Substitutions in an antibody Fv directed at a thiamine phosphate synthase/TenI domain

The target was a thiamine phosphate synthase/TenI domain-containing protein from an unclassified member of the Bacteroidota, and the sequence used may represent a single domain of it.

Target sequence: MIVITDPVFIKDEVNLIHQLFYDGLEILHLRKKQYTKEDIKKFIETIHNNYHKRIVLHSHYHLAEEYHLKGIHVPVTYNDKGNNKPLSISFHSVNEIMESDKKFDYGFLSPVFNSISKQNYKSNFDLQNLKNYRDLFTEKRIFALGGIDENKIDILKDTGFPGIALLGAIWQNSNPIEKFNKIKKRWMKKETVC

Starting antibody Fv: VH: QVQLVESGGGVVQPGRSLRLSCAASGFTFRDSYMHWVRQAPGKGLEWVALIESVSNLTYYSDSVKGRFTISRDNSKNTLYLQLKSLRPDDTAVYYCVGEGGPSTPDYTDHWGQGTLVTVSS VL: DIQMTQSPSSLSASIGDRVTITCRASRHVGNRLNWYQHKPGRAPKLLIYEASKLAAGVPSRFSGSGSGTDFTFTISSLQPEDFATYYCQQDYYAPGAFGGGTKVDIK

The two are predicted to dock like this:
Amino acid sequence: MIVITDPVFIKDEVNLIHQLFYDGLEILHLRKKQYTKEDIKKFIETIHNNYHKRIVLHSHYHLAEEYHLKGIHVPVTYNDKGNNKPLSISFHSVNEIMESDKKFDYGFLSPVFNSISKQNYKSNFDLQNLKNYRDLFTEKRIFALGGIDENKIDILKDTGFPGIALLGAIWQNSNPIEKFNKIKKRWMKKETVC
Amino acid sequence: QVQLVESGGGVVQPGRSLRLSCAASGFTFRDSYMHWVRQAPGKGLEWVALIESVSNLTYYSDSVKGRFTISRDNSKNTLYLQLKSLRPDDTAVYYCVGEGGPSTPDYTDHWGQGTLVTVSS
Amino acid sequence: DIQMTQSPSSLSASIGDRVTITCRASRHVGNRLNWYQHKPGRAPKLLIYEASKLAAGVPSRFSGSGSGTDFTFTISSLQPEDFATYYCQQDYYAPGAFGGGTKVDIK
């Protein structure tokens, strides 16, 4: 499971991030594009060094080498030859996944779900159609992203995604740590043979 | 017995600088999240800046970011706000605020009495 | 910055009235919504924290409810000492943000 940070700084956020790592978070995506390099540098420095190898940057990519982070995350349109090799890529269609020549360790397909309360956030994906691509998702390590909450986990497992990435379900919650653990427990649950 | 006493306010011209201080006592200062809050004449409260306790991470409202700097000296139990490039709309009473320690079961905060900054040509 | 829309901006009420004030956040703040009372010449006083929890020493006529983006503050029976300006404030994001305030005047 992957957690993406809220785009805005949260009070006491480093303590929450440390607790997420303690509770078994594998990878944190630090996505705060509106802030300066200095803001992000100071933020990274407050996270314990032993977690730095599990942090992926969405901005200020040179900091990944400076702090020995896990890597960088880029959009599929990224074409900056002077930076670090991308660890992960955002895709918005299955065609983008199949057509990409970029080397990466894993990627996101987003947005997989709509917010019902926000008509402007529409997913173009039919989950039954996405089942046809489960072998592609496993082979290229494509994680589902967008609109994911606890009640979507069974459908995502049935569709065949090898992993999930969380954002709003975690950070737009009064208890992010509790919510993370509930989703993790449901994601890690083996299906019963009955 | 918690006390927060602000000082350093006064009348200054636009474009000038001031440094505000807040002397703290009656609590474990180094464990507290410290804030500056202001109120312009005839207007509401505006949260200005935050410095966290352990991390010393700092955060600013958009209205002051790049011009104001919050800092603390735990050895002197003192909070600071450096105000640079002052504008007339920075005219306000500035409050020092201490957020109660995380070891208490109930949230609380402590406010100083405020110090007036007037920016006038 | 997070926008906090507070309503109404002012109201007139009599002693014994029920007063209700609303606050809307531009982003989901969970339960990290506080209510403050501010009287002229005094520092602001925390009344409600975490949307609905009463601060120490605050009378039970004050209450709060809501979560996420929509919050309500209520004074069940207005007392003479309750004429003040009231502010909502989110403290989930750093730094916090206040609503515009609601002045409660005697009718």

The site on the target centred on a loop running from Asp6 to Asp12, in which hydrophobic Val8, Phe9 and Ile10 preceded charged Lys11 and Asp12. Nearby lay a helical surface bearing Lys42, Phe43 and Thr46, and the segment from Trp171 to Ser174.

All structures and binding outcomes described here were computed, and none was measured. Antibody residues are labelled heavy or light and numbered sequentially along each chain. Each variant was made from the current lead, initially the starting Fv, and compared with it.

1. Glycine in place of light Asp91, in CDR-L3, was expected to leave the strength of the complex essentially unchanged. The aspartate had formed a salt bridge with target Lys11, which glycine only grazed. Light Arg32 meanwhile lost its proximity to that like-charged lysine and gained a hydrogen bond to the backbone of target Ser174. These shifts, or the second salt bridge to Lys11 from heavy Glu99, may have cushioned the loss. The starting Fv remained the lead.

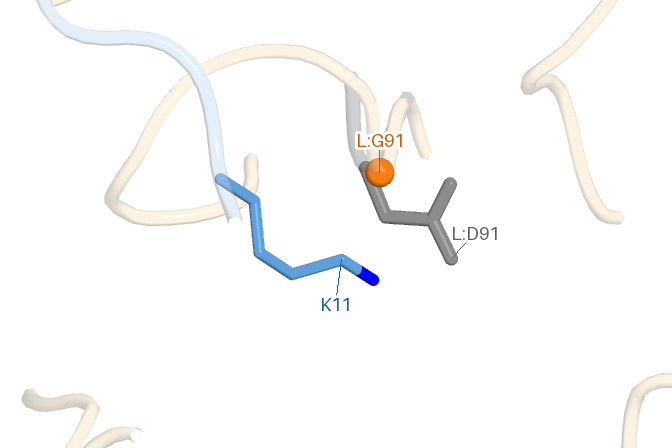
Glycine in place of light Asp91 near target Lys11, with the old side chain in gray, the new residue in orange and target residues in blue. Here and below, any dashes link polar atoms that lie close in one sampled model; the description keeps to bonds found in a majority of the models.

2. With threonine in place of heavy Glu99, in CDR-H3, predicted affinity was on par with the current lead. The salt bridge to target Lys11 disappeared, and the short, neutral threonine made no lasting contact. Either acidic partner of Lys11 therefore seemed dispensable on its own, perhaps because burying a charge costs much of what pairing it returns. Glu99 was retained.

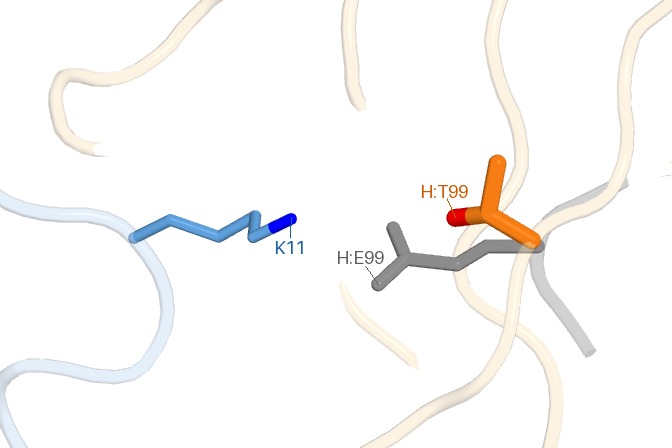
Threonine in place of heavy Glu99, shown with target Lys11.

3. With serine in place of light Asn31, in CDR-L1, the modelled interface was plausibly as stable as before. Both small polar residues merely brushed target Ser174, so there was apparently little to gain or lose. The substitution was not kept.

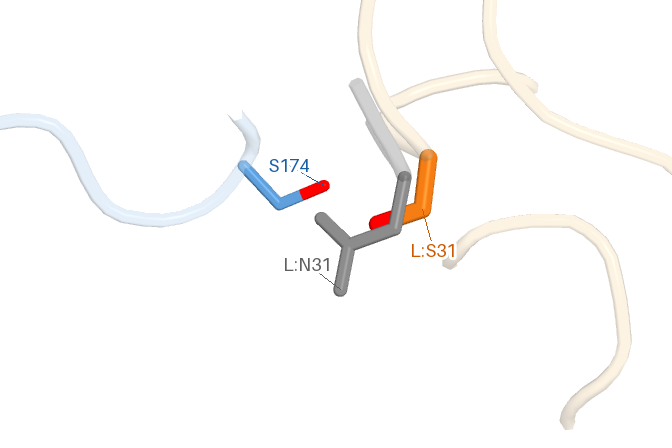
Serine in place of light Asn31, shown with target Ser174.

4. The variant with asparagine in place of light Tyr93, in CDR-L3, was predicted to bind far less avidly than the current lead. Tyrosine had hydrogen-bonded to target Asp6 while lying against Asp6, Val8 and Ile10. The variant could not be placed reliably on the target, so its contacts were unknown. Asparagine is polar but lacks the reach and broad face of an aromatic ring, which probably mattered here. Tyr93 stayed.

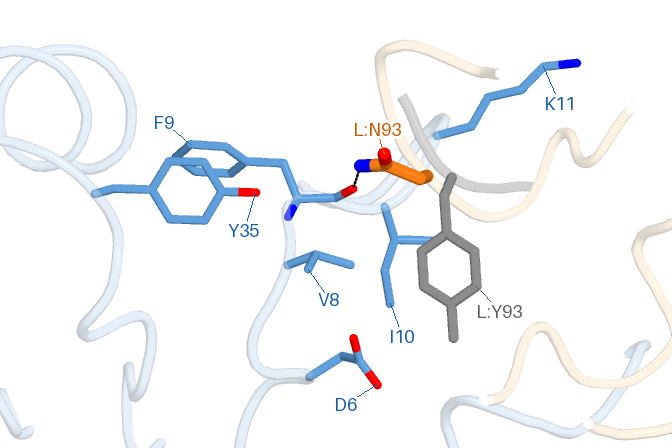
Asparagine in place of light Tyr93, with target residues including Asp6, Val8 and Ile10.

5. Phenylalanine in place of heavy Leu57, in CDR-H2, weakened predicted binding. Leucine had rested against target Lys42, Phe43 and Thr46. Phenylalanine kept those contacts and also reached target Phe9, while heavy Glu52 came near the like charge of target Asp12. More contact did not mean a better fit, possibly because the rigid ring was too bulky for the space. Leucine was retained.

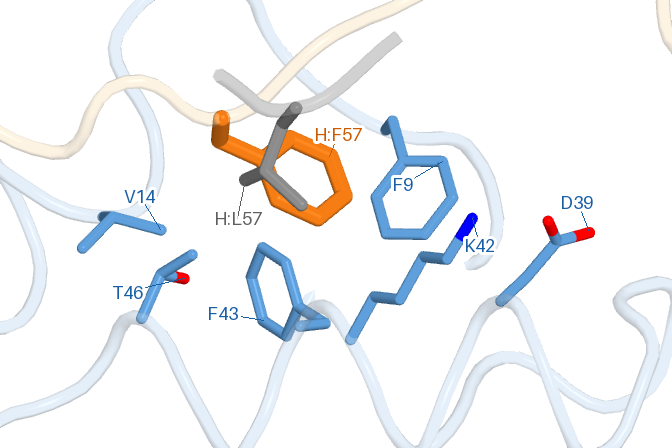
Phenylalanine in place of heavy Leu57, with target residues including Phe9, Lys42, Phe43 and Thr46.

6. As far as computed binding went, tryptophan in place of heavy Leu57 was strongly detrimental. It touched the same target residues as phenylalanine had, but neighbouring heavy Ser55 lost its contact with target Thr46. The decline from leucine through phenylalanine to tryptophan suggested that larger side chains pushed this loop away from the helix. The lead was unchanged.

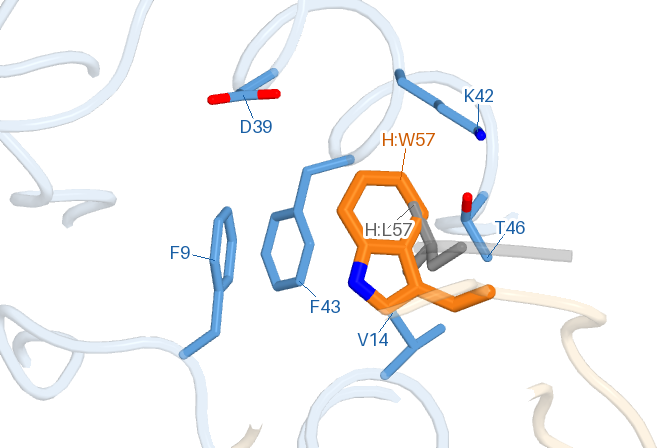
Tryptophan in place of heavy Leu57, with target residues including Phe9, Lys42, Phe43 and Thr46.

7. Arginine in place of heavy Ser55, in CDR-H2, was expected to weaken the complex. Serine had sat against target Thr46, whereas the long, flexible arginine found no steady partner. A compact residue appeared better suited to this position, and serine was kept.

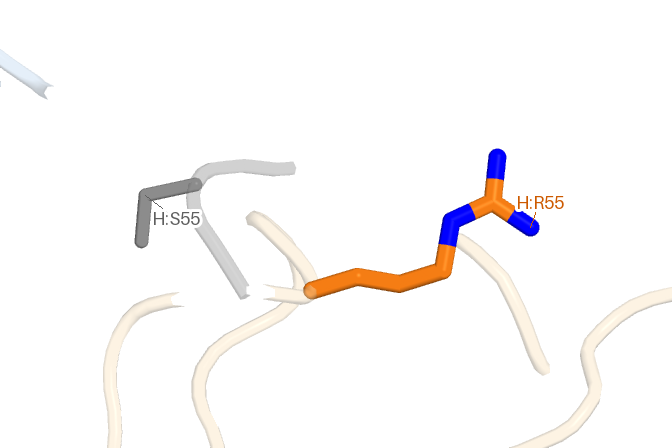
Arginine in place of heavy Ser55, with the old binder laid onto the new pose and no target residue near enough to be drawn.

8. With isoleucine in place of heavy Tyr59, in CDR-H2, computed affinity declined relative to the current lead. Both residues touched target Phe9, but a branched aliphatic group may have matched that ring less well than another aromatic did. Heavy Glu52 also approached target Asp12, and light Asp91 lost its salt bridge to target Lys11, although that loss had been tolerated in variant 1. Tyrosine was retained.

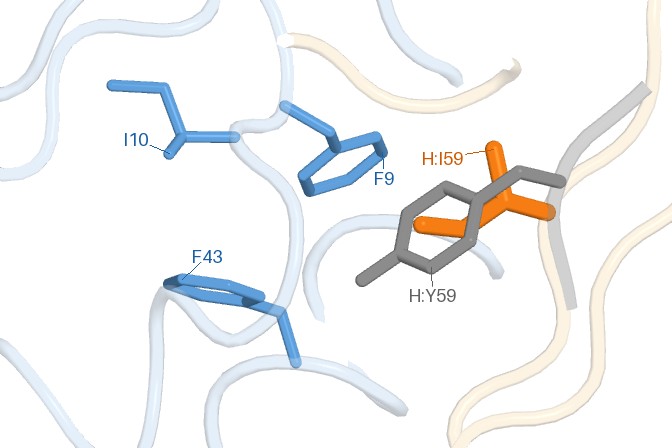
Isoleucine in place of heavy Tyr59, shown with target Phe9, Ile10 and Phe43.

9. With asparagine in place of heavy Tyr33, in CDR-H1, the modelled interface was plausibly more stable. Tyrosine had pressed against target Lys11 and Asp12 and hydrogen-bonded to the latter. Asparagine preserved the hydrogen bond with less bulk, and heavy Glu99 now packed against Lys11. The smaller residue may have let these charged target residues settle more comfortably, even though heavy Glu52 and Glu99 both lay near the like charge of Asp12. This variant became the current lead.

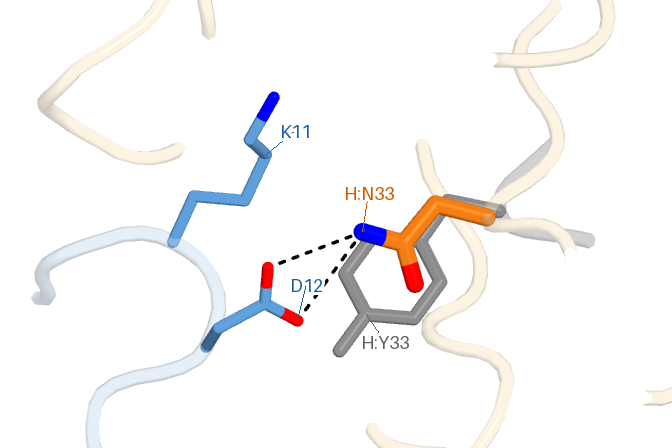
Asparagine in place of heavy Tyr33, shown with target Lys11 and Asp12.

10. Arginine in place of heavy Ser55, now combined with heavy Asn33, gave a variant predicted to bind less avidly than the current lead. This time arginine kept serine's contact with target Thr46 and added a hydrogen bond to its backbone, so the contacts did not explain the decline. Serine had been favoured in both backgrounds, and it stayed.

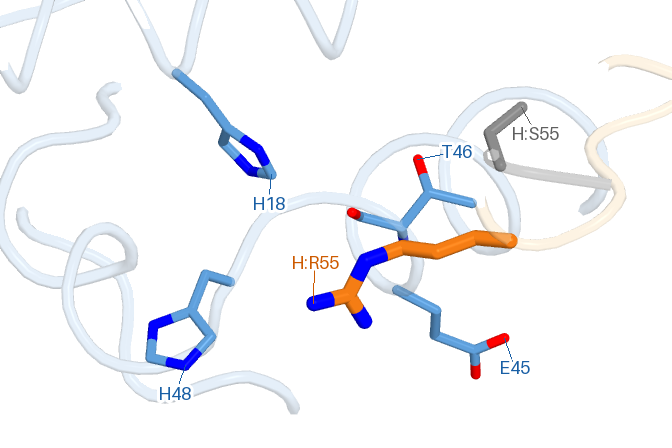
Arginine in place of heavy Ser55, shown with target His18, Glu45, Thr46 and His48.

11. Tryptophan in place of light Arg32, in CDR-L1, weakened binding in the prediction. It removed a positive charge from the vicinity of target Lys11 and made a hydrogen bond to the backbone of target Ser174. Both changes would ordinarily seem helpful, leaving the result unexplained by the contacts. Arginine was retained.

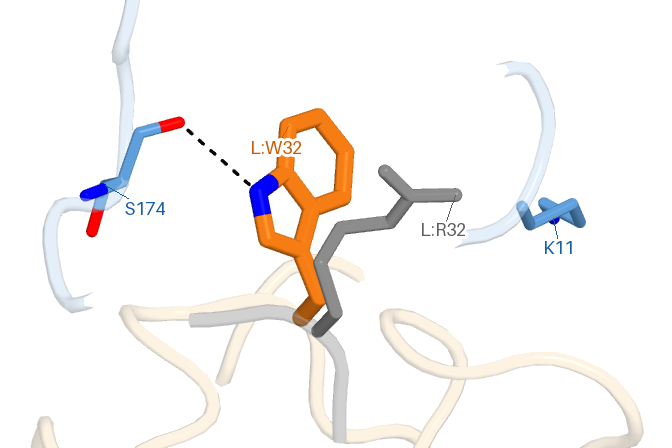
Tryptophan in place of light Arg32, shown with target Lys11 and Ser174.

12. For predicted binding, isoleucine in place of light Tyr93 was strongly detrimental. Isoleucine still touched target Val8 but gave up Ile10 and both the packing and the hydrogen bond at Asp6. Light Arg27 also lost contact with Val8. Together with variant 4, this suggested that neither polarity nor hydrophobicity alone could replace a ring tipped with a hydroxyl. Tyr93 stayed.

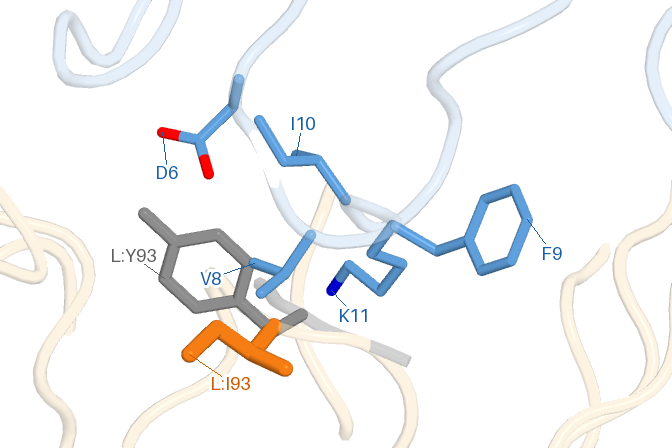
Isoleucine in place of light Tyr93, with target residues including Asp6, Val8 and Ile10.

13. Arginine in place of light Ala94, in CDR-L3, was expected to weaken the complex. The backbone hydrogen bond to target Phe9 survived, and packing spread from target Lys11 to Phe9 and Ile10. Light Tyr92 gained contact with Lys11, and light Arg32 with target Asn173 and Ser174. However, heavy Leu50 and Glu99 no longer packed against Lys11, and light Tyr93 lost its hydrogen bond to target Asp6. The large side chain probably disturbed the fit around the loop, and alanine was kept.

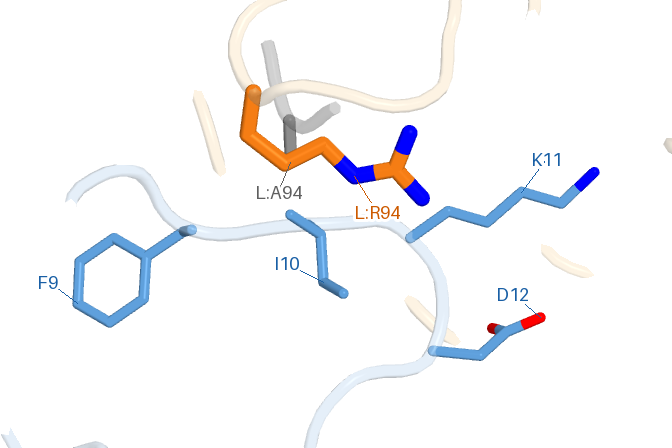
Arginine in place of light Ala94, shown with target Phe9, Ile10, Lys11 and Asp12.

14. With threonine in place of light Gly30, in CDR-L1, computed affinity improved over the current lead. Glycine had scarcely reached target Ser174, whereas threonine lay against Gln172, Asn173 and Ser174. A small polar side chain apparently filled vacant space along this polar segment, outweighing the loss of packing between light Tyr92 and target Trp171. The substitution was carried forward.

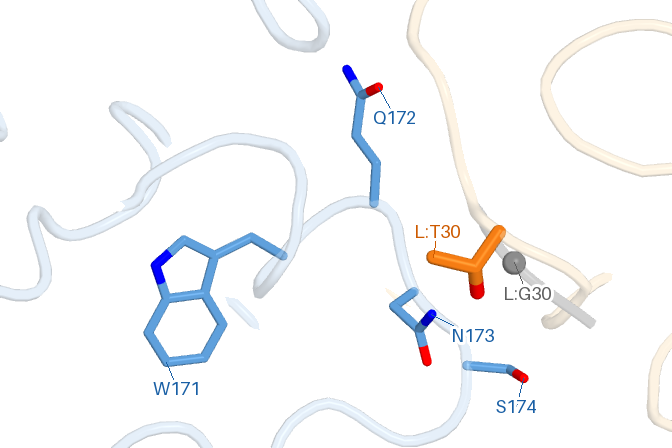
Threonine in place of light Gly30, shown with target Trp171, Gln172, Asn173 and Ser174.

The best design overall combined heavy Asn33 with light Thr30. It was predicted to bind better than the starting Fv, and its interface was modelled with confidence.

Final antibody Fv: VH: QVQLVESGGGVVQPGRSLRLSCAASGFTFRDSNMHWVRQAPGKGLEWVALIESVSNLTYYSDSVKGRFTISRDNSKNTLYLQLKSLRPDDTAVYYCVGEGGPSTPDYTDHWGQGTLVTVSS VL: DIQMTQSPSSLSASIGDRVTITCRASRHVTNRLNWYQHKPGRAPKLLIYEASKLAAGVPSRFSGSGSGTDFTFTISSLQPEDFATYYCQQDYYAPGAFGGGTKVDIK

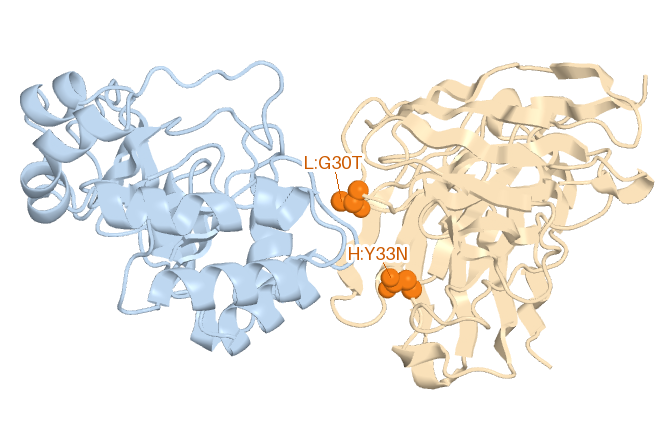
The final complex, with the target in pale blue, the antibody in pale orange and the side chains that differ from the start as orange spheres.

Taken together, the predictions favoured a close grip on the target loop from Asp6 to Asp12. Light Tyr93 supplied a ring and hydroxyl that neither replacement could match, while light Tyr92 and Ala94 paired with the loop's backbone, with alanine preferred to arginine at light 94. Target Phe9 was better served by tyrosine than isoleucine at heavy 59, and Asp12 by a compact hydrogen-bonding residue at heavy 33. The helical surface favoured leucine at heavy 57 and serine at heavy 55, and the segment from Gln172 to Ser174 favoured threonine at light 30. Either salt bridge to target Lys11 could be spared singly, though their joint removal was untested. The predictions argued against replacing light Tyr93 and against adding bulk at heavy 55, heavy 57, light 32 or light 94, even where it brought new contacts.